# Editing a minibinder against peptidoglycan-associated lipoprotein

The target was peptidoglycan-associated lipoprotein.

Target sequence: MKFKVFGALGLALVLAACSNGNTNKGDSNGAGAVAQEAGPTPGSEADLVANVGDRIFYELNQSQLSEEARATLDKQVAWLAKYPQVSIQVAGNCDDRGTEEYNIALGQRRANAARDYLVAKGVSASRITTISYGKDRPTADGDDEQSWAQNRNAITSVR

Starting binder sequence: SKEIERRAQDLFFAFLDAAFKRFKDELRERGIPLDRAPLDAFFREMEPLYGRFMERVREAIAAQ

Predicted complex (target, then binder):
Amino acid sequence: MKFKVFGALGLALVLAACSNGNTNKGDSNGAGAVAQEAGPTPGSEADLVANVGDRIFYELNQSQLSEEARATLDKQVAWLAKYPQVSIQVAGNCDDRGTEEYNIALGQRRANAARDYLVAKGVSASRITTISYGKDRPTADGDDEQSWAQNRNAITSVR
Amino acid sequence: SKEIERRAQDLFFAFLDAAFKRFKDELRERGIPLDRAPLDAFFREMEPLYGRFMERVREAIAAQ
């Protein structure tokens, strides 16, 4: 006998494949064996967040789409084509510098820029709504560039 | 310094706020609704100005 290690190890968790390692069991009984294991439900907002990317970022006082932002939106286009029944909202957001009224308008321009890109890439306009939250929905609450950069965004969510 | 840059940003945002208010007032006087096209026109003019202003502020700070 090998001391043996691990050999085949087995490791134990070798059973991993088993019942435990991966709960994708097809039996209908598993106590509460609802598919809580396989990751986000395909086509859901959680799937968008985890597997595609729900947000793009902007420079201060800008609404131009960077290369990185376009790469993210391209992934959203592909995802929306895969799930044609999904409709989205794109919310534009700003950091807290400037007035509420100005930032509502800038946020709307940011949301429109993202939407226009998606439409130009073939997403039906009827599947996209836009909104601006101005500076009212910060992702980060700090008063520094790191927080501000996180707050200058457009966030896609599922309607 | 970062304090001077922050104050310059505050000053420029005060200018932007005033400019946006006047723009909205002018649209209202002409009976033009503040929808997508006027908003796009306003920001097309203003976004480059902010970037150039802050670039010059940062250059002036770096020269100190």

Every structure and outcome described here was computed, and none was measured.

## Mutant 1

F13Q, L16M, F43Y and E47D together scored about level with the starting design, which remained the baseline. The binder's Tyr43 kept the old phenylalanine's contacts and added hydrogen bonds to the backbone of target Tyr102 and Leu106. The shorter Asp47 still bonded to target Ser63 but lost Gln62 and the salt bridge to Arg109. On the binder's first helix, Gln13 left target Leu60 for Gly98 and Tyr102, while Met16 lay against Tyr102 as leucine had. Gains and losses may have cancelled.

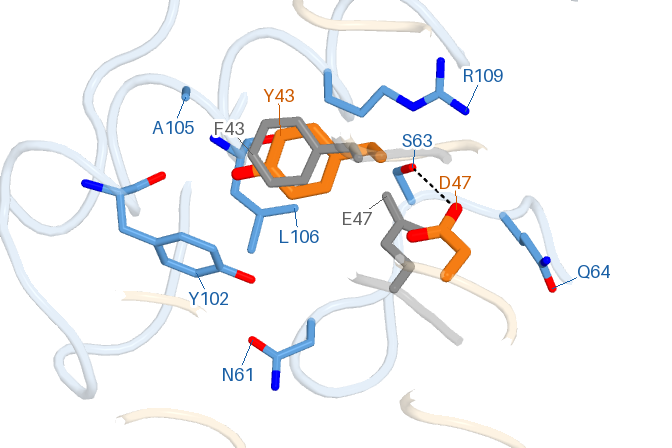
F43Y and E47D near target Ser63, Tyr102, Leu106 and Arg109, with old side chains gray, new ones orange and target residues blue. Each close-up shows one of several predicted models, with close polar atoms joined by dashes; the text counts only contacts that most of the models share.

## Mutant 2

L16Y with K24I was computed to be unfavorable. In the baseline, binder Leu16 rested against target Tyr102, and binder Lys24 formed a salt bridge with target Glu101. The mutant could not be placed reliably on the target, so crowding by the tyrosine and loss of the charge pair were only possible explanations.

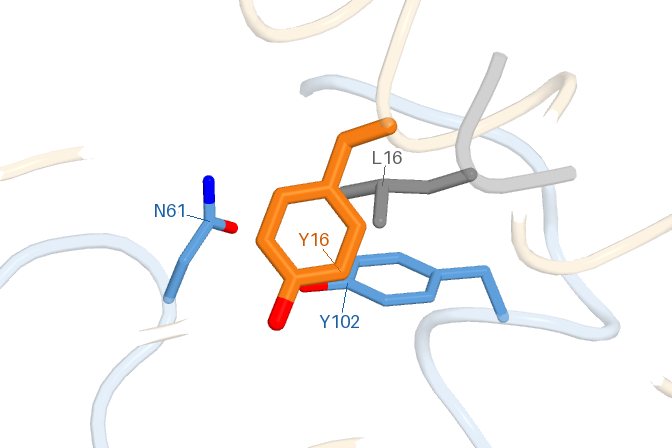
L16Y beside target Asn61 and Tyr102.

## Mutant 3

D40Q and E47T scored far below the baseline and gave no trustworthy model of the complex. Both original acids, on the binder's second helix, had formed salt bridges with target Arg109, and Glu47 had also hydrogen-bonded to the target loop at Gln62 and Ser63. Neutralizing both probably deprived Arg109 of its charge partners.

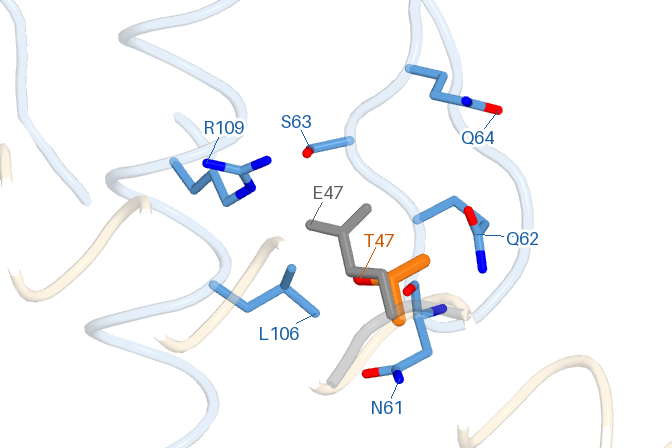
E47T laid onto the earlier design's pose, near target Gln62, Ser63 and Arg109.

## Mutant 4

L16N with R56E scored above the baseline, and both edits were carried forward. Binder Asn16 stayed against target Tyr102 and added hydrogen bonds to it and to Asn61, which leucine's hydrocarbon side chain could not make. Binder position 56 made no lasting contact as either residue. Elsewhere, binder Phe42 gained contact with Tyr102, while Glu47 lost its bond to the backbone of target Ser63. The new polar contacts offered a plausible reason for the gain, although the edits were not tested separately.

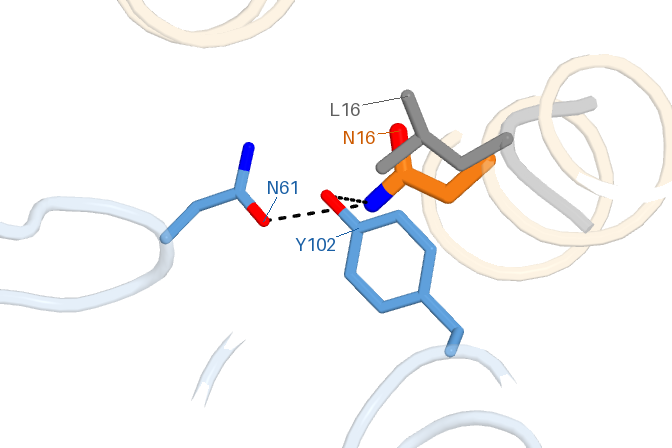
L16N with target Asn61 and Tyr102.

## Mutant 5

N16R plus M46I was superior by the score and became the baseline. Binder Arg16 kept the bond to target Asn61 and the contact with Tyr102, and exchanged the Tyr102 hydrogen bond for one to the backbone of Arg97, probably through its longer reach. Binder position 46 went from grazing Asn61 to grazing Tyr102. Binder Asp17 gained contact with target Gly98 but lost a hydrogen bond to Thr99, and binder Phe42 left Tyr102.

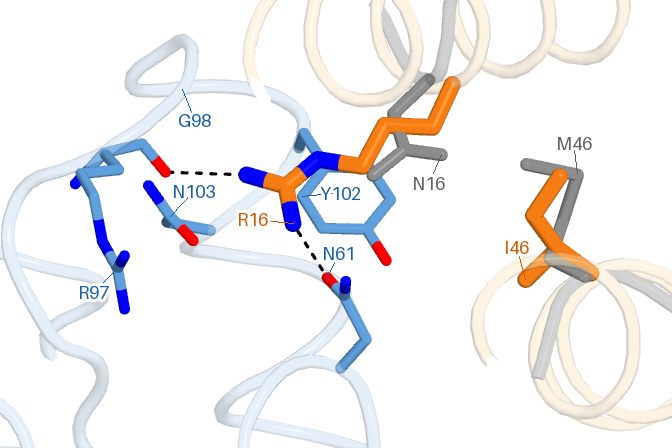
N16R and M46I among target Asn61, Arg97, Gly98 and Tyr102.

## Mutant 6

R16V, D17L, L39P and I46V were computed to be strongly unfavorable, and the binder's placement became uncertain. Valine could not reproduce the bonds from Arg16 to target Asn61 and Arg97, and leucine replaced an acid beside target Gly98 and Thr99. Proline may also have distorted the second helix where Leu39 had met target Ala105 and Gln108. Any of these could have contributed.

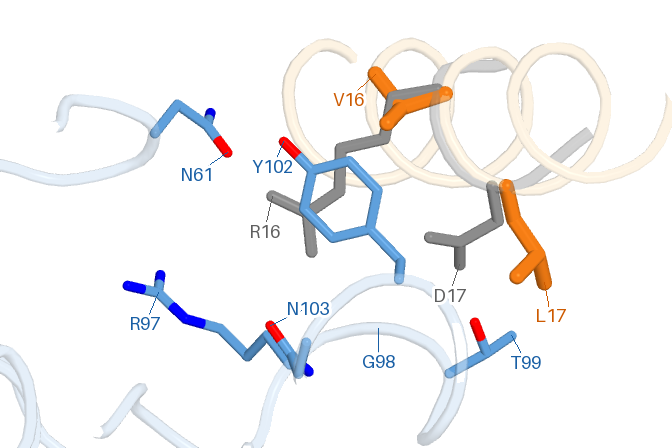
R16V and D17L laid onto the earlier design's pose, near target Asn61, Arg97, Thr99 and Tyr102.

## Mutant 7

K24M with R36I scored below the baseline. Binder Met24 still touched target Glu101 but could not pair with its charge, a role taken up by binder Arg28. Binder Arg36 had lain against target Asn112 and formed a salt bridge with Asp116, despite the nearby positive Arg115; isoleucine made no persistent contact there. Binder Leu39 also lost target Ala105 and Gln108, and Tyr50 lost target Asn61, suggesting that the disturbance spread beyond the edited sites.

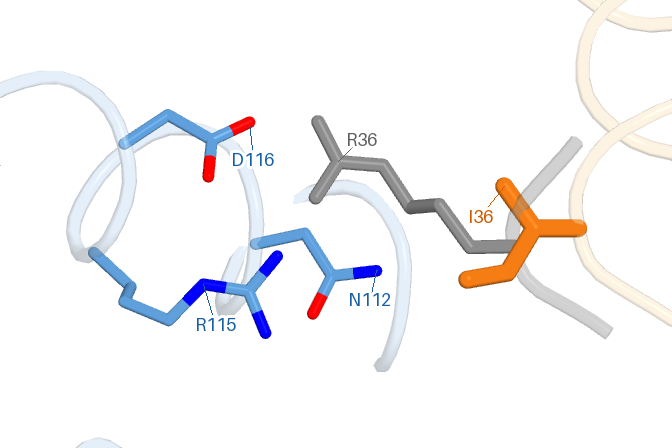
R36I with target Asn112, Arg115 and Asp116.

## Mutant 8

R16Q, D17Q, K24E and R36D were far inferior by the score, with no dependable pose to inspect. Two edits altered binder residues facing the target loop from Arg97 to Thr99. The other two put acids where positive side chains had paired with target Glu101 and Asp116, plausibly turning attraction into repulsion.

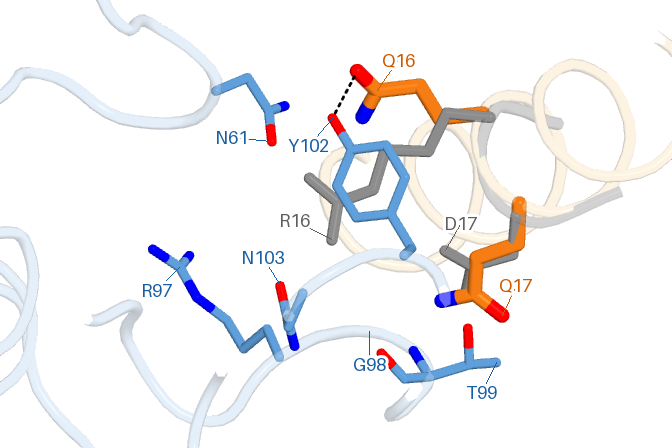
R16Q and D17Q near target Asn61, Arg97, Thr99 and Tyr102.

## Mutant 9

Q9N and D17V scored far below the baseline. Binder Gln9 had hydrogen-bonded to target Arg97, whereas asparagine, one carbon shorter, only brushed Arg97 and Leu60. Binder Val17 lay against target Thr99 and Tyr102 but lacked the aspartate's bond to the Thr99 backbone. Losing these polar links to the same loop may have outweighed the new nonpolar contact.

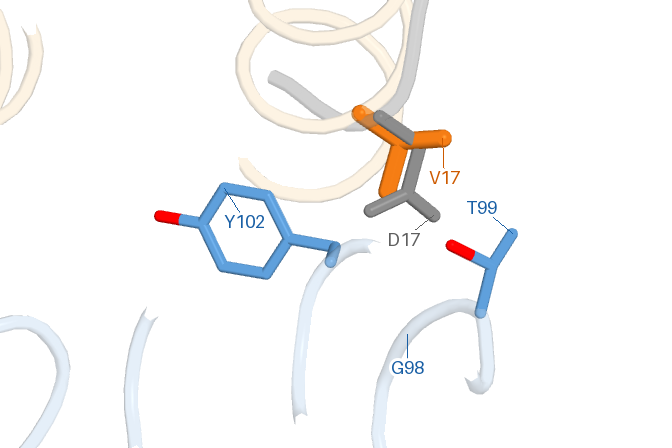
D17V beside target Gly98, Thr99 and Tyr102.

## Mutant 10

F20D with I46M was computed to be highly unfavorable, and no reliable complex emerged. Binder Phe20 had covered target Glu101, Tyr102 and Ala105, while Ile46 had only skimmed Tyr102. Aspartate would remove that broad surface and bring a negative charge toward Glu101, making F20D the likelier cause.

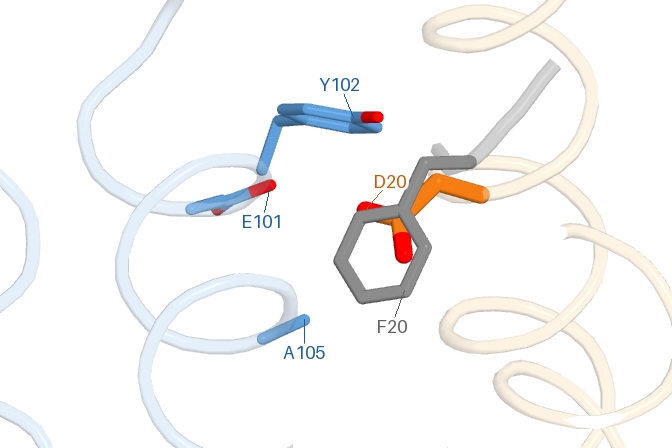
F20D laid onto the earlier design's pose, with target Glu101, Tyr102 and Ala105.

## Mutant 11

F23Y with I46M scored above the baseline and replaced it. Binder position 23 had no stable target contact before or after, and the restored Met46 skimmed target Tyr102 as isoleucine had, so direct contacts did not explain the gain. The effect may have been indirect: binder Phe42 returned to Tyr102, and Glu47 regained its bond to the backbone of target Ser63.

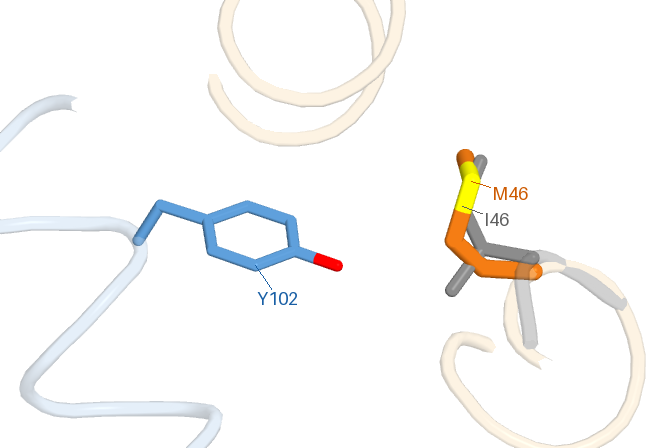
I46M next to target Tyr102.

## Mutant 12

R16N and R36A were far inferior to this baseline by the score. Binder Asn16 bonded to target Tyr102 but lacked arginine's bonds to Asn61 and Arg97, while Ala36 gave up target Asn112 and the Asp116 salt bridge. Binder Asp17 also lost target Thr99, and Phe20 lost target Ala105. A new contact between binder Gln9 and target Leu60 apparently did not compensate.

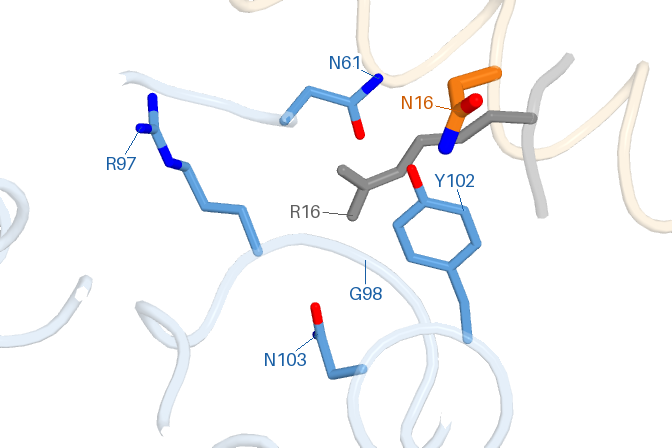
R16N among target Asn61, Arg97 and Tyr102.

## Mutant 13

R16N, R36A, P38A and F43R scored far below the baseline. Adding the last two edits to the previous pair left the binder without a credible placement. Binder Pro38 had made no regular contact, but Phe43 had sat against target Tyr102, Ala105, Leu106 and Arg109. An arginine there would probably bring charge into a largely nonpolar site beside another positive residue.

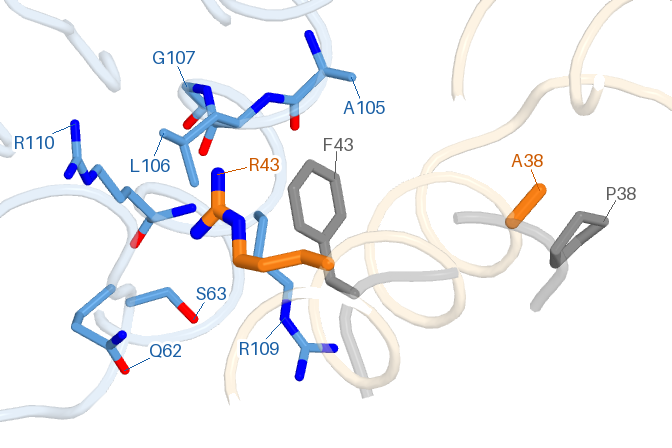
F43R and P38A laid onto the earlier design's pose, near target Ala105, Leu106 and Arg109.

## Mutant 14

R16N with E56R was computed to be strongly unfavorable. Binder Asn16 bonded to target Asn61 and Tyr102 but did not reach the Arg97 backbone, and position 56 still made no sustained contact. Binder Arg6, Gln9 and Asp17 even gained interactions with target Trp148, Leu60 and Thr99, respectively. The contacts therefore explained the large drop poorly, and an effect of the charge reversal at position 56 could not be excluded.

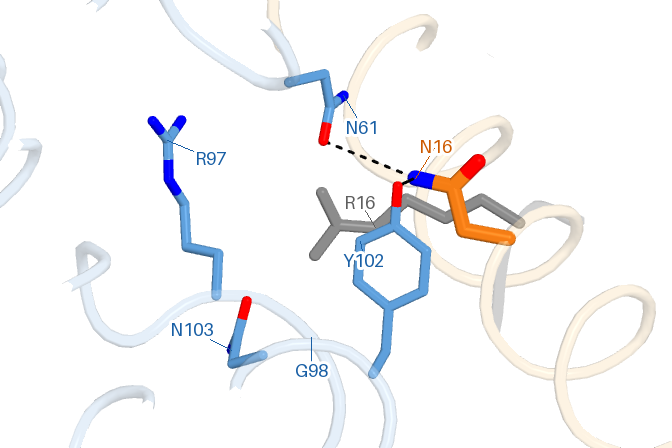
R16N with target Asn61, Arg97, Gly98 and Tyr102.

## Mutant 15

F13L, R16N, R36A and F43V were computed to be favorable, and all four entered the baseline. Binder Leu13 kept the contacts with target Leu60 and Arg97, and Val43 kept those with target Tyr102, Ala105, Leu106 and Arg109. Binder Asn16 and Ala36 behaved as in mutant 12, with the same losses nearby, but now Phe20 reached target Thr99 and Leu39 met target Glu101.

Only F13L and F43V separated this design from mutant 12, so that pair turned a large loss into a gain. Smaller hydrophobic side chains may have let the helices settle differently against the target, although the share of each edit remained unknown.

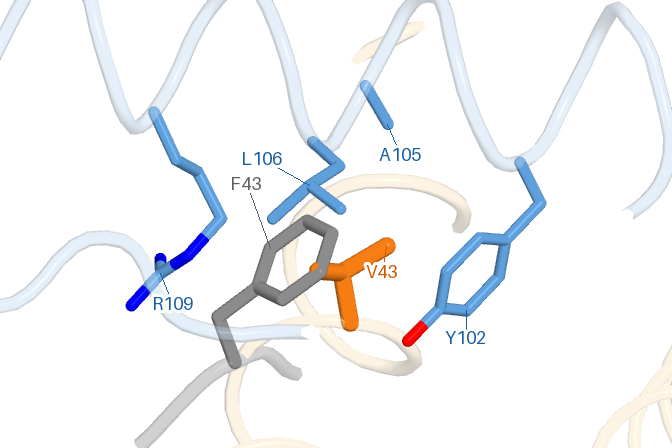
F43V against target Tyr102, Ala105, Leu106 and Arg109.

## Mutant 16

R6M, N16V, F20N and Y50I scored far below the new baseline. Binder Met6 retained little of arginine's contact with target Trp148, and Val16 touched target Tyr102 without a hydrogen bond. Binder Asn20 traded the ring's broad contact for a bond to target Glu101. Binder Ile50 kept target Leu60 and Asn61 but lost Gln62, to which binder Glu47 also lost a hydrogen bond. New contacts from binder Leu39 and Met46 seemingly could not offset these losses.

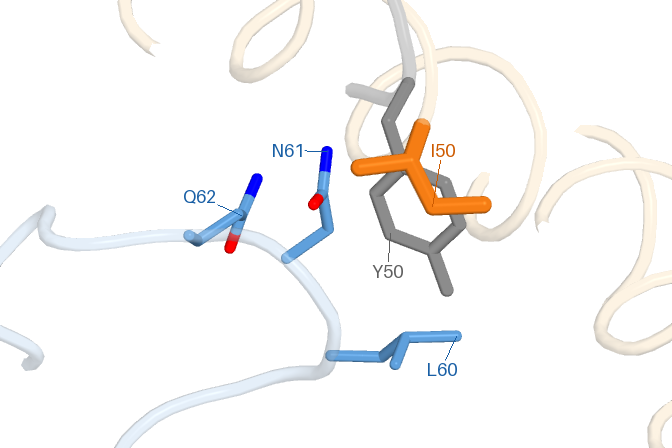
Y50I beside target Leu60, Asn61 and Gln62.

## Mutant 17

F12A with L39K was much inferior by the score and was not kept. Binder Phe12 had only brushed target Asn61, and alanine lost even that. Binder Lys39 touched target Glu101 as leucine had, without forming a salt bridge. Although hydrogen bonds appeared elsewhere, binder Asn16 lost its bond to target Tyr102, Phe20 left target Thr99, and Tyr50 left target Gln62. The two hydrophobic residues may have helped position the binder's helices.

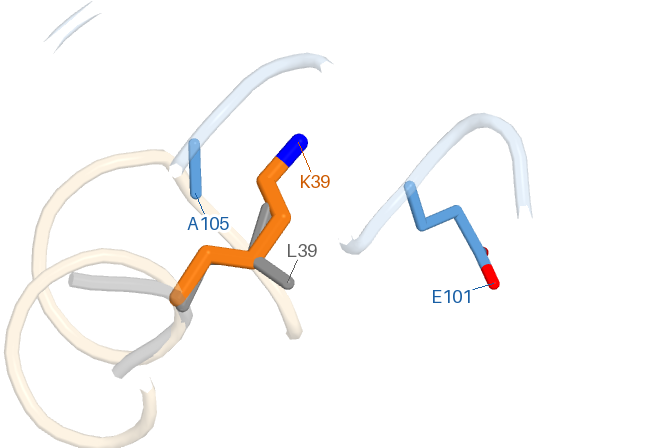
L39K near target Glu101 and Ala105.

## The resulting design and what the target wants

Mutant 15 was the best design and scored far above the start. It carried F13L, L16N, F23Y, R36A, F43V and R56E.

Final binder sequence: SKEIERRAQDLFLAFNDAAFKRYKDELRERGIPLDAAPLDAFVREMEPLYGRFMEEVREAIAAQ

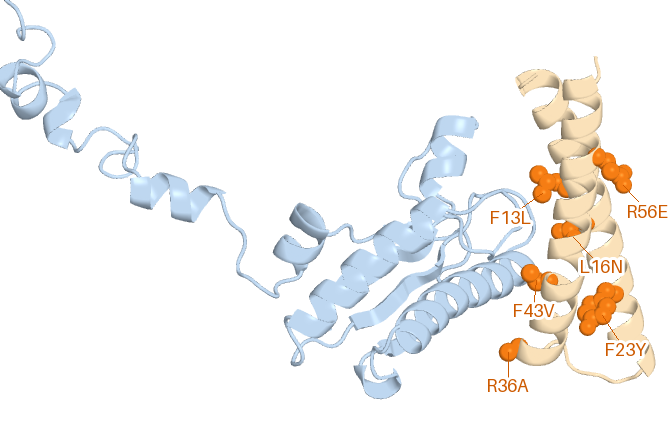
The final complex, with the target pale blue, the binder pale orange and side chains that differ from the start as orange spheres.

The predictions favored hydrophobic cover for the target helix from Glu101 to Arg109, supplied by binder Phe20, Leu39, Phe42 and Val43. Binder Leu13 and Tyr50 covered the loop around target Leu60, and Arg6 lay against target Trp148. Bulk was not always an advantage: leucine at 13 and valine at 43 together outscored two phenylalanines in the one background where they were compared.

Around this center, the favored designs kept polar partners: binder Lys24 for target Glu101, binder Asp40 and Glu47 for target Arg109, and the full length of Glu47 to reach target Gln62 as well as Ser63. They also retained binder Gln9 and Asp17. Binder position 16 fared best with a hydrogen-bonding side chain beside target Tyr102, either asparagine or arginine depending on the other edits. The salt bridge from binder Arg36 was dispensable in the final combination.

The predictions disfavored combinations that neutralized both acids facing Arg109, removed the positive charge at binder position 24, placed charged residues at 20, 39 or 43, or put proline at 39. Because every mutant combined edits, these preferences applied most securely in the backgrounds where they were tried.